The surface of calmodulin covered by this minibinder is a largely helical patch of nonpolar side chains, bordered by aspartates and crossed by a short loop. The binder meets it mainly through its third helix, with additional contacts from the first two.

Target sequence: MVLSQEDIDGCREAFLAFDKDRSGTIDVWELRQVLEAMGQAPTEDELFQMISEVDENMSGSIDFGEFLKVVESHKKRAENLDDENDLLDAFVACGGQPDKGGHVKRETLISIIKHDFGLTIDIEDLINKIDTDGSGEIEFDEFSLMLGK

Starting binder sequence: MDEEELIEKMEKFFDELDEIKEEFRKAIHNNNPDSSALDKLMEAYKKFSIDFHFFLKKIKDDEDYEKYDEIYEEFNKKIIFVLLLYRRYKKKQ

Predicted structure:
Amino acid sequence: MVLSQEDIDGCREAFLAFDKDRSGTIDVWELRQVLEAMGQAPTEDELFQMISEVDENMSGSIDFGEFLKVVESHKKRAENLDDENDLLDAFVACGGQPDKGGHVKRETLISIIKHDFGLTIDIEDLINKIDTDGSGEIEFDEFSLMLGK
Amino acid sequence: MDEEELIEKMEKFFDELDEIKEEFRKAIHNNNPDSSALDKLMEAYKKFSIDFHFFLKKIKDDEDYEKYDEIYEEFNKKIIFVLLLYRRYKKKQ
């Protein structure tokens, strides 16, 4: 369950503000306004994706249950994208390339942790578990497995 | 330190790391990253890592040893991740 009770309550408040005739539904084209009332700023592509997911029969309106599913799906997708971007930023910080190309050298990562940050974390053990061929070069896929959720 | 106290401290550390990571993400778009929260966390980590090391030694023959060793490894992975993000954001300055 991605949505907390606080999230659900916020969704309900926003939904009710736009359900002016108390029909239990809102116009699907009001989805942007509802999300903005909740403090979100979806892009046009994100909004179109959300509308497509909820209005499969082209009815033009959505109920609260459908709204919750869309918000949950969008939140899950956004969290996955943020995690990947964070991993890529970390990879670049160690000498990798922004296009996921290149590699991180074992020695560079060890130096950053032990010398630049002065930590006693056993980074060698983590690297050894991923660098099974012993190359000393960590590709993005391996880097992601080592530090990923 | 007993098992319950250890778990509570681990949960606190995970929460603080998540907050720091989110602040660094915001800093990429808006502001310079402030490392003071990270510095405080790292000082607490040094003390905690000593306590955790002794806890693992105490339960070395216990069937739960592998469970806590894996938890400690996951904690260390998250610390490394946040530090590397901080390094990235510092380079953009």
């Amino acid at each position: 369950m991605v949505l907390s009770q606080e999230d659900i309550d916020g969704c309900r408040e926003a939904f009710l503000a736009f359900d002016k005739d108390r029909s239990g539904t809102i116009d699907v084209w009001e989805l942007r306004q509802v999300l903005e009332a909740m403090g979100q700023a979806p892009t046009e592509d994100e909004l179109f994706q959300m509308i497509s997911e909820v209005d499969e029969n082209m009815s033009g309106s959505i109920d609260f249950g459908e709204f919750l599913k869309v918000v949950e799906s969008h939140k899950k997708r956004a969290e996955n994208l943020d995690d990947e971007n964070d991993l890529l930023d970390a990879f670049v910080a160690c000498g990798g390339q922004p296009d996921k190309g290149g590699h991180v050298k074992r020695e560079t990562l060890i130096s950053i942790i032990k010398h630049d940050f002065g930590l006693t974390i056993d980074i060698e053990d983590l690297i050894n578990k991923i660098d099974t061929d012993g190359s000393g070069e960590i590709e993005f896929d391996e880097f992601s497995l080592m530090l990923g959720k | 330190m007993d098992e319950e106290e250890l778990i509570e401290k681990m949960e606190k550390f995970f929460d603080e790391l998540d907050e720091i990571k989110e602040e660094f993400r915001k800093a990429i778009h808006n502001n310079n990253p402030d490392s003071s929260a990270l510095d405080k966390l790292m000082e607490a980590y040094k003390k905690f890592s000593i306590d955790f090391h002794f806890f693992l030694k105490k339960i070395k023959d216990d069937e739960d040893y592998e469970k806590y060793d894996e938890i400690y490894e996951e904690f260390n992975k998250k610390i490394i991740f946040v530090l590397l993000l901080y390094r990235r954001y510092k380079k953009k300055q």

All structures and binding changes described here are computed for each variant, and none is measured. Every substitution is in the binder, and each mutant is compared with the current lead, initially the starting design.

Consider p.Leu84Ile + p.Lys91His. Leu84 sits among target Ala90, Cys94, Leu109 and Phe143, while Lys91 hydrogen-bonds to the backbone of target Ala93. Predicted affinity is lowered. The mutant cannot be placed reliably, so either a poorly fitting branched side chain or a lost hydrogen bond could be responsible.

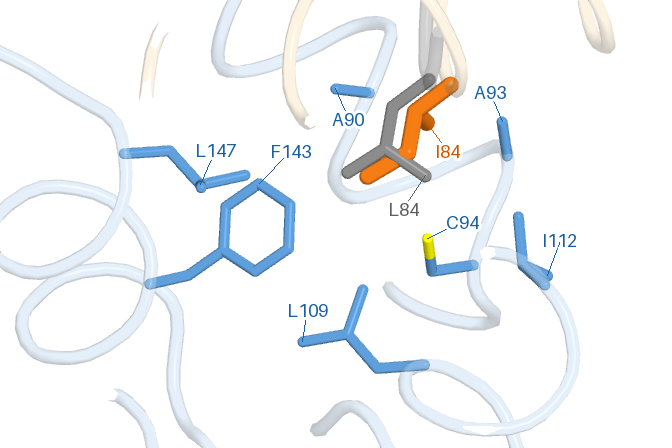
The p.Leu84Ile site near target Ala90, Cys94, Leu109 and Phe143, with the old side chain gray, the new one orange and target residues blue. Only one of the repeated predictions is pictured each time, with dashes for its possible hydrogen bonds; only those that persist from model to model count as bonds in the text.

In p.Lys77Arg + p.Tyr86Phe, the original lysine touches target Leu126 and Met146, and the tyrosine rests on target Phe117. The pair appears detrimental to predicted binding. Arg77 keeps only Leu126, Phe86 merely grazes Phe117, and binder Tyr45 loses target Ile121. Thinner nonpolar contact may explain the decline.

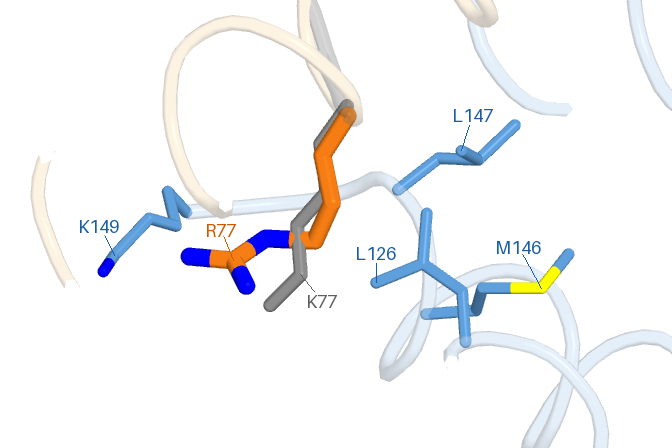
The p.Lys77Arg site with target Leu126, Met146 and Leu147.

The mutant p.Met42Arg + p.Phe81Met alters a second-helix contact with target Leu119 and a third-helix contact with target Asp86, Leu87 and Ala90. It is predicted to bind about as well as the current lead, which is retained. Arg42 only brushes Phe117, while Met81 exchanges Ala90 for Leu147. Both positions may be tolerant, or their effects may cancel.

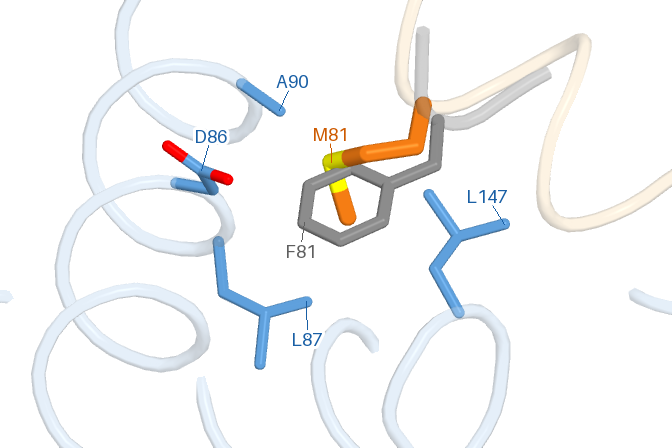
The p.Phe81Met site with target Asp86, Leu87, Ala90 and Leu147.

With p.Leu83Arg + p.Arg88Lys, the residues replaced are a leucine against target Phe117 and Leu119 and an arginine that touches target Val92 and forms a salt bridge with Asp89. Modelled engagement wanes sharply, and no dependable arrangement emerges. Placing a charge against nonpolar residues is plausibly costly, although the shorter Lys88 may contribute.

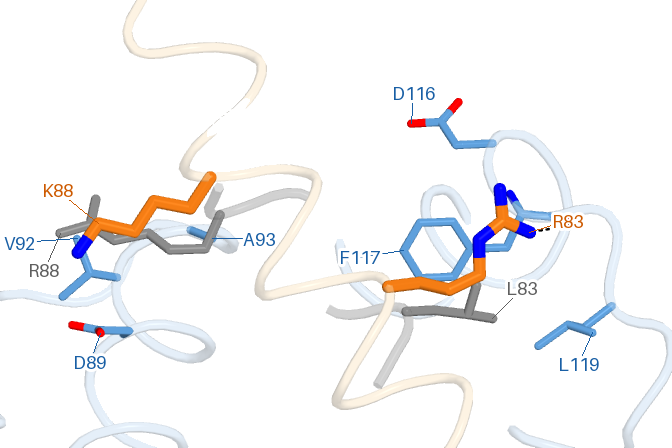
The p.Leu83Arg + p.Arg88Lys sites with target Asp89, Val92, Phe117 and Leu119.

Consider p.Ile79Asn, at a residue lying against Ile121 of the target loop. Predicted affinity is greatly lowered, and the binder's placement becomes uncertain. Since the substitution stands alone, it suggests that a small polar amide cannot replace the hydrocarbon covering Ile121.

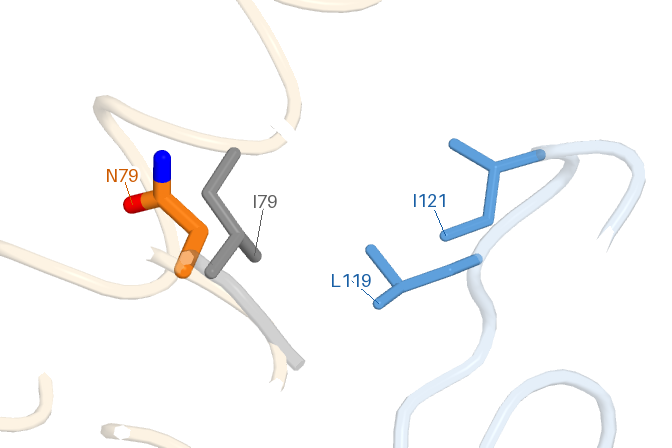
The p.Ile79Asn site with target Leu119 and Ile121.

Both positions in p.Asn76Leu + p.Ile80Leu also contact target Ile121, and Ile80 additionally reaches Ile113 and Leu147. The combination appears detrimental to computed binding. Without a trustworthy model of the complex, the cause is unresolved, but greater hydrophobicity alone seems insufficient here.

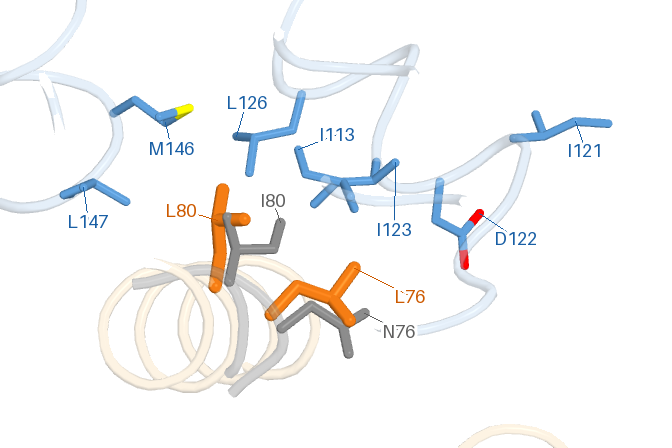
The p.Asn76Leu + p.Ile80Leu sites with target Ile113, Ile121 and Leu147.

The mutant p.Ala37Lys + p.Leu84Phe changes a second-helix alanine with no persistent target contact and the leucine among target Ala90, Cys94, Leu109 and Phe143. It is a stronger predicted binder and becomes the current lead. Phe84 gives up Ala90 but adds Ile112, Ile113 and Ile123, while Lys37 remains clear of the target. Fuller occupation of the pocket is the likely reason, though the substitutions are not tested separately.

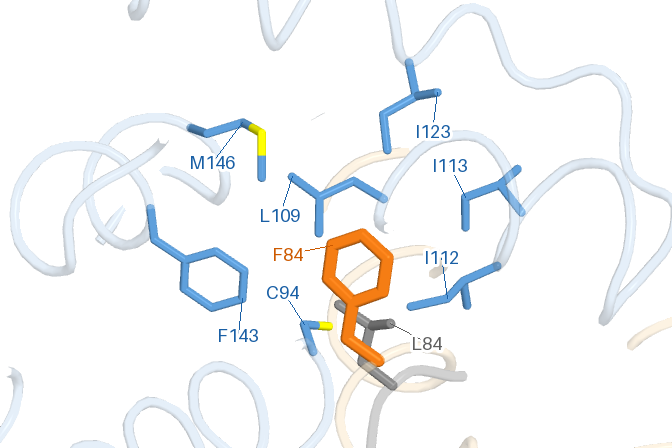
The p.Leu84Phe site with target Cys94, Leu109, Ile112, Ile113, Ile123 and Phe143.

The substitution p.Lys77Gln replaces a lysine that now touches target Leu126 and Leu147. Predicted engagement persists essentially unchanged, and the lysine is kept. Gln77 preserves both contacts and hydrogen-bonds to the backbone of Met146, suggesting that positive charge is dispensable here.

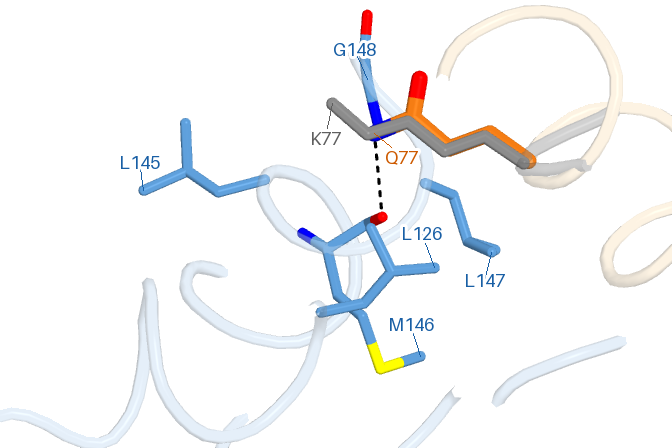
The p.Lys77Gln site with target Leu126, Met146 and Leu147.

Consider p.Ile80Tyr, where the isoleucine is surrounded by target Ile113, Ile121, Ile123 and Leu147. Expected affinity is greatly lowered. Tyr80 exchanges Leu147 for Leu126, which binder Glu73 no longer touches. The large, polar-tipped ring probably fits this aliphatic site poorly.

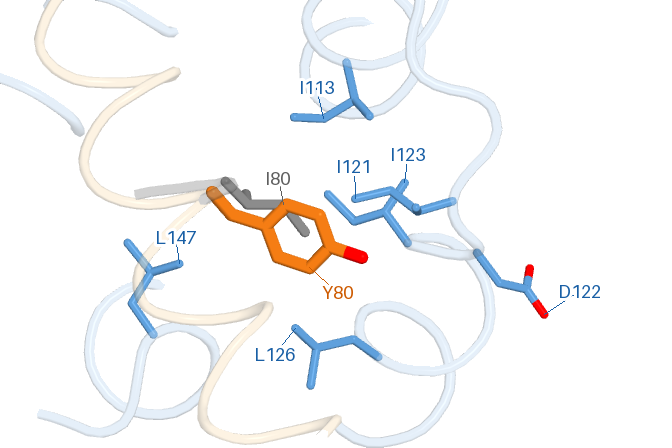
The p.Ile80Tyr site with target Ile113, Ile121, Ile123, Leu126 and Leu147.

Near the binder's C-terminus, p.Lys92Arg replaces a lysine with no lasting target contact. It appears highly beneficial to predicted binding and is carried into the current lead. Arg92 forms a salt bridge with target Asp89. In the first helix, Arg25 gains a bridge to target Asp83 and His29 a hydrogen bond to Asp86, while Lys21 loses its bridge to Asp86. The longer reach and broader bonding surface of arginine may settle the binder along this acidic edge.

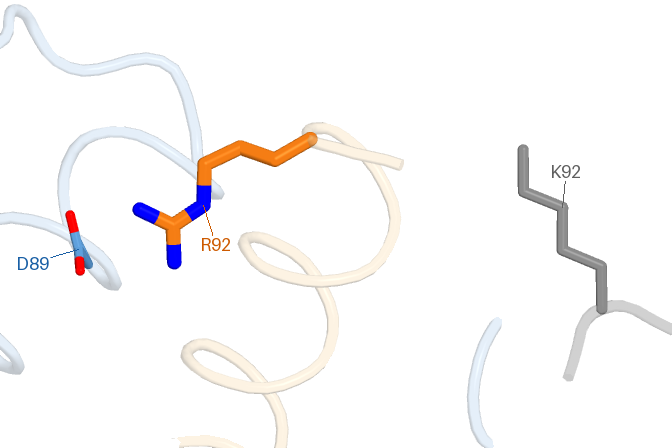
The p.Lys92Arg site with target Asp89, the old binder superimposed on the new pose.

In p.Tyr45Trp + p.Arg87Pro, the original tyrosine covers target Leu119 and Ile121. The arginine touches target Ile112, pairs with Asp116 and hydrogen-bonds to the Ala93 backbone. This mutant is a far weaker predicted binder. Neither new residue maintains target contact, and proline may also distort the helix, but their shares of the loss are unknown.

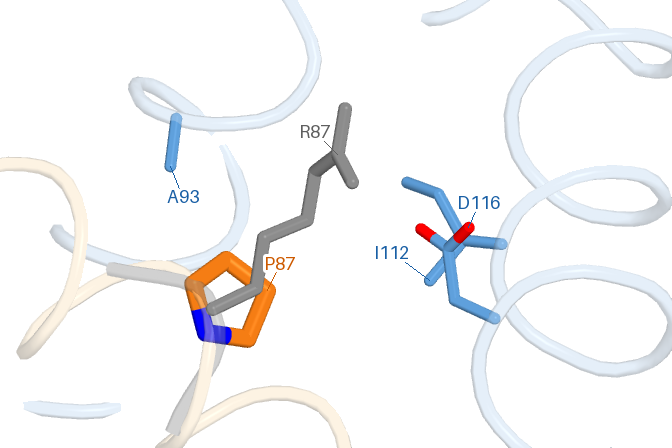
The p.Arg87Pro site with target Ala93, Ile112 and Asp116.

The substitution p.Arg92Gln replaces the arginine paired with target Asp89. Modelled engagement wanes steeply. Gln92 finds no steady partner, and the links from binder Arg25 to target Asp83 and from His29 to Asp86 disappear. As lysine also fails to hold Asp89, the position seems to need arginine's geometry as well as its charge.

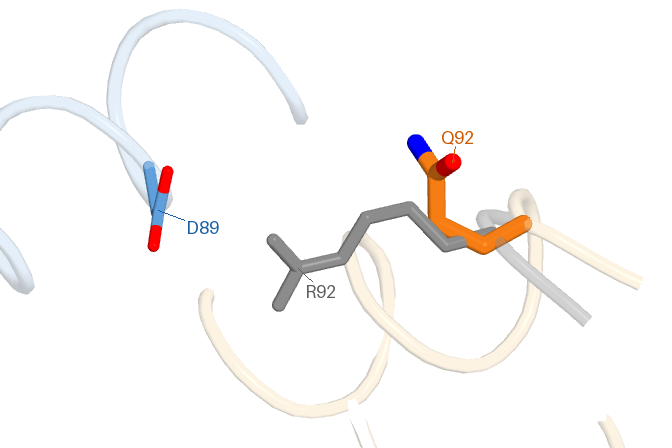
The p.Arg92Gln site with target Asp89.

Consider p.Leu38Val + p.Leu85Ile, whose leucines touch target Phe117 and Asp86, respectively. Computed affinity is greatly lowered. Val38 falls short of the target, and although Ile85 retains Asp86, the polar links made by binder His29, Lys91 and Arg92 are lost. Both new residues branch near the backbone, which helices tolerate less well, so the interface may shift.

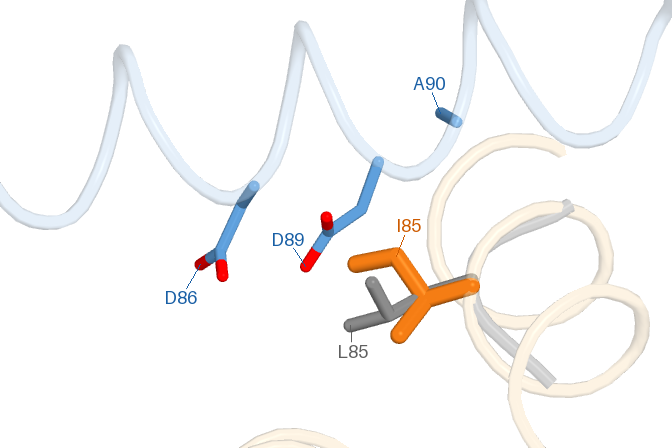
The p.Leu85Ile site with target Asp86, Asp89 and Ala90.

The substitution p.Phe84Tyr adds a hydroxyl to the ring enclosed, in the current lead, by target Ala90, Cys94, Leu109, Ile112, Ile113 and Phe143. It appears severely detrimental to predicted binding. Tyr84 keeps these neighbors, adds Leu147 and hydrogen-bonds to the Leu109 backbone, yet binder Arg25 loses Asp83 and His29 its bond to Asp86. The new bond may not repay the cost of burying and accommodating a hydroxyl.

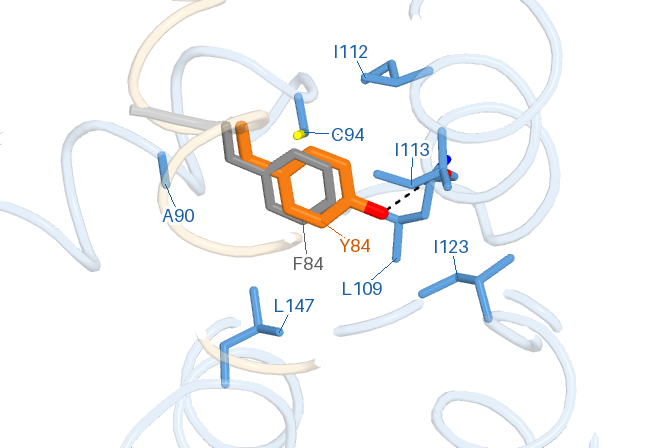
The p.Phe84Tyr site with target Cys94, Leu109, Ile112, Ile113 and Leu147.

The mutant p.Ile80Met + p.Tyr86Ile changes the isoleucine among target Ile113, Ile121, Ile123 and Leu147 and the tyrosine against target Phe117. It is a weaker predicted binder. Met80 adds Leu126, but Ile86 scarcely reaches Phe117, and binder Arg25 loses both salt bridges. These losses may outweigh the added contact, though neither substitution is isolated.

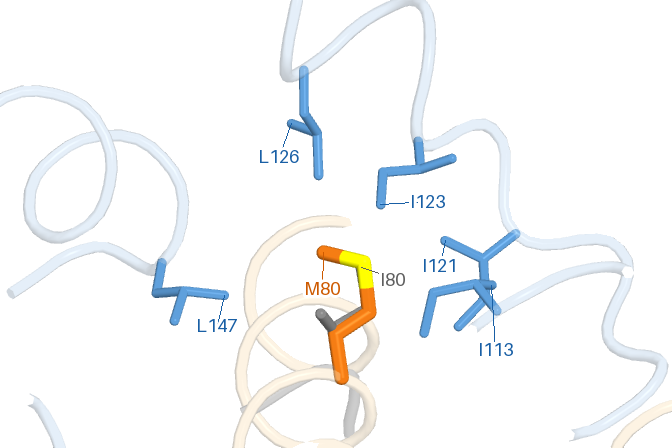
The p.Ile80Met site with target Ile113, Ile121, Ile123, Leu126 and Leu147.

With p.Arg25Asn + p.Lys91Asn, the residues replaced are the arginine bridging target Asp83 and Asp86 and the lysine bonded to the Ala93 backbone. Predicted engagement wanes markedly. Neither asparagine holds the target, and binder Arg92 also releases Asp89. Short, neutral side chains probably lack the reach and charge that this edge favors.

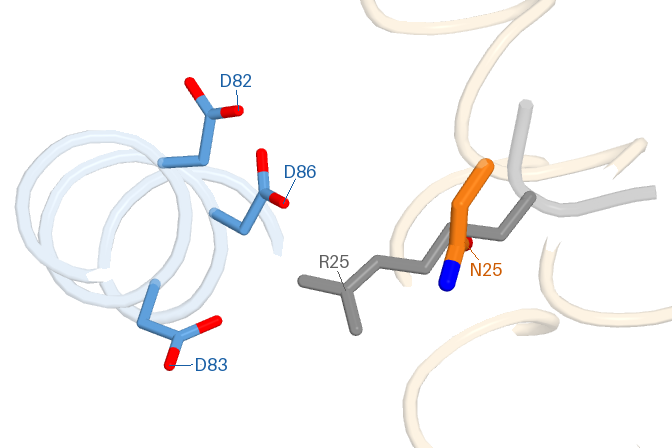
The p.Arg25Asn site with target Asp82, Asp83 and Asp86.

Consider p.Phe84Met + p.Arg88Val, which replaces the ring in the pocket around target Leu109 and Phe143 and an arginine contacting target Asp89 and Val92. Expected affinity is greatly lowered. Met84 touches only Cys94, Ile112 and Phe117, while Val88 meets Asp89 without a salt bridge. An underfilled pocket and a lost charge pair could both contribute.

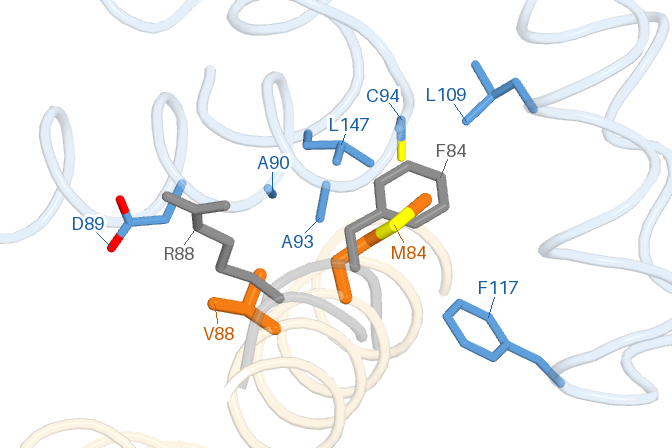
The p.Phe84Met + p.Arg88Val sites with target Asp89, Cys94, Leu109 and Phe117.

The best design overall is p.Ala37Lys + p.Leu84Phe + p.Lys92Arg, which has a confidently modelled interface and is predicted to bind far more strongly than the starting design.

Final binder sequence: MDEEELIEKMEKFFDELDEIKEEFRKAIHNNNPDSSKLDKLMEAYKKFSIDFHFFLKKIKDDEDYEKYDEIYEEFNKKIIFVLFLYRRYKKRQ

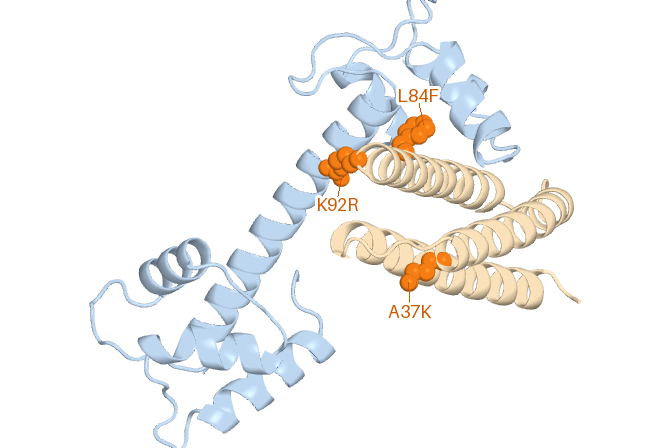
The final complex, with the target pale blue, the binder pale orange and side chains differing from the start shown as orange spheres.

The predictions favor a closely fitted nonpolar center on the binder's third helix. Phenylalanine suits position 84, in the pocket around target Leu109 and Phe143, and isoleucine suits positions 79 and 80, beside target Ile121. Binder Leu38, Tyr45, Leu83 and Tyr86 cover target Phe117, Leu119 and Ile121, although the evidence for keeping them comes from paired substitutions.

Around this center, the predictions favor long, basic side chains. The clearest case is binder Arg92 facing target Asp89, with less direct support for Arg25 at Asp83 and Asp86, Arg87 at Asp116, Arg88 at Asp89 and Lys91 at the Ala93 backbone. Position 77 accepts glutamine, and positions 42 and 81 tolerate a joint change. The choices to avoid are asparagine at 79, tyrosine at 80 or 84, glutamine at 92 and, probably, charge at 83 or proline within the third helix. An added contact or hydrogen bond does not by itself improve predicted binding, particularly when the links along the acidic edge are lost with it.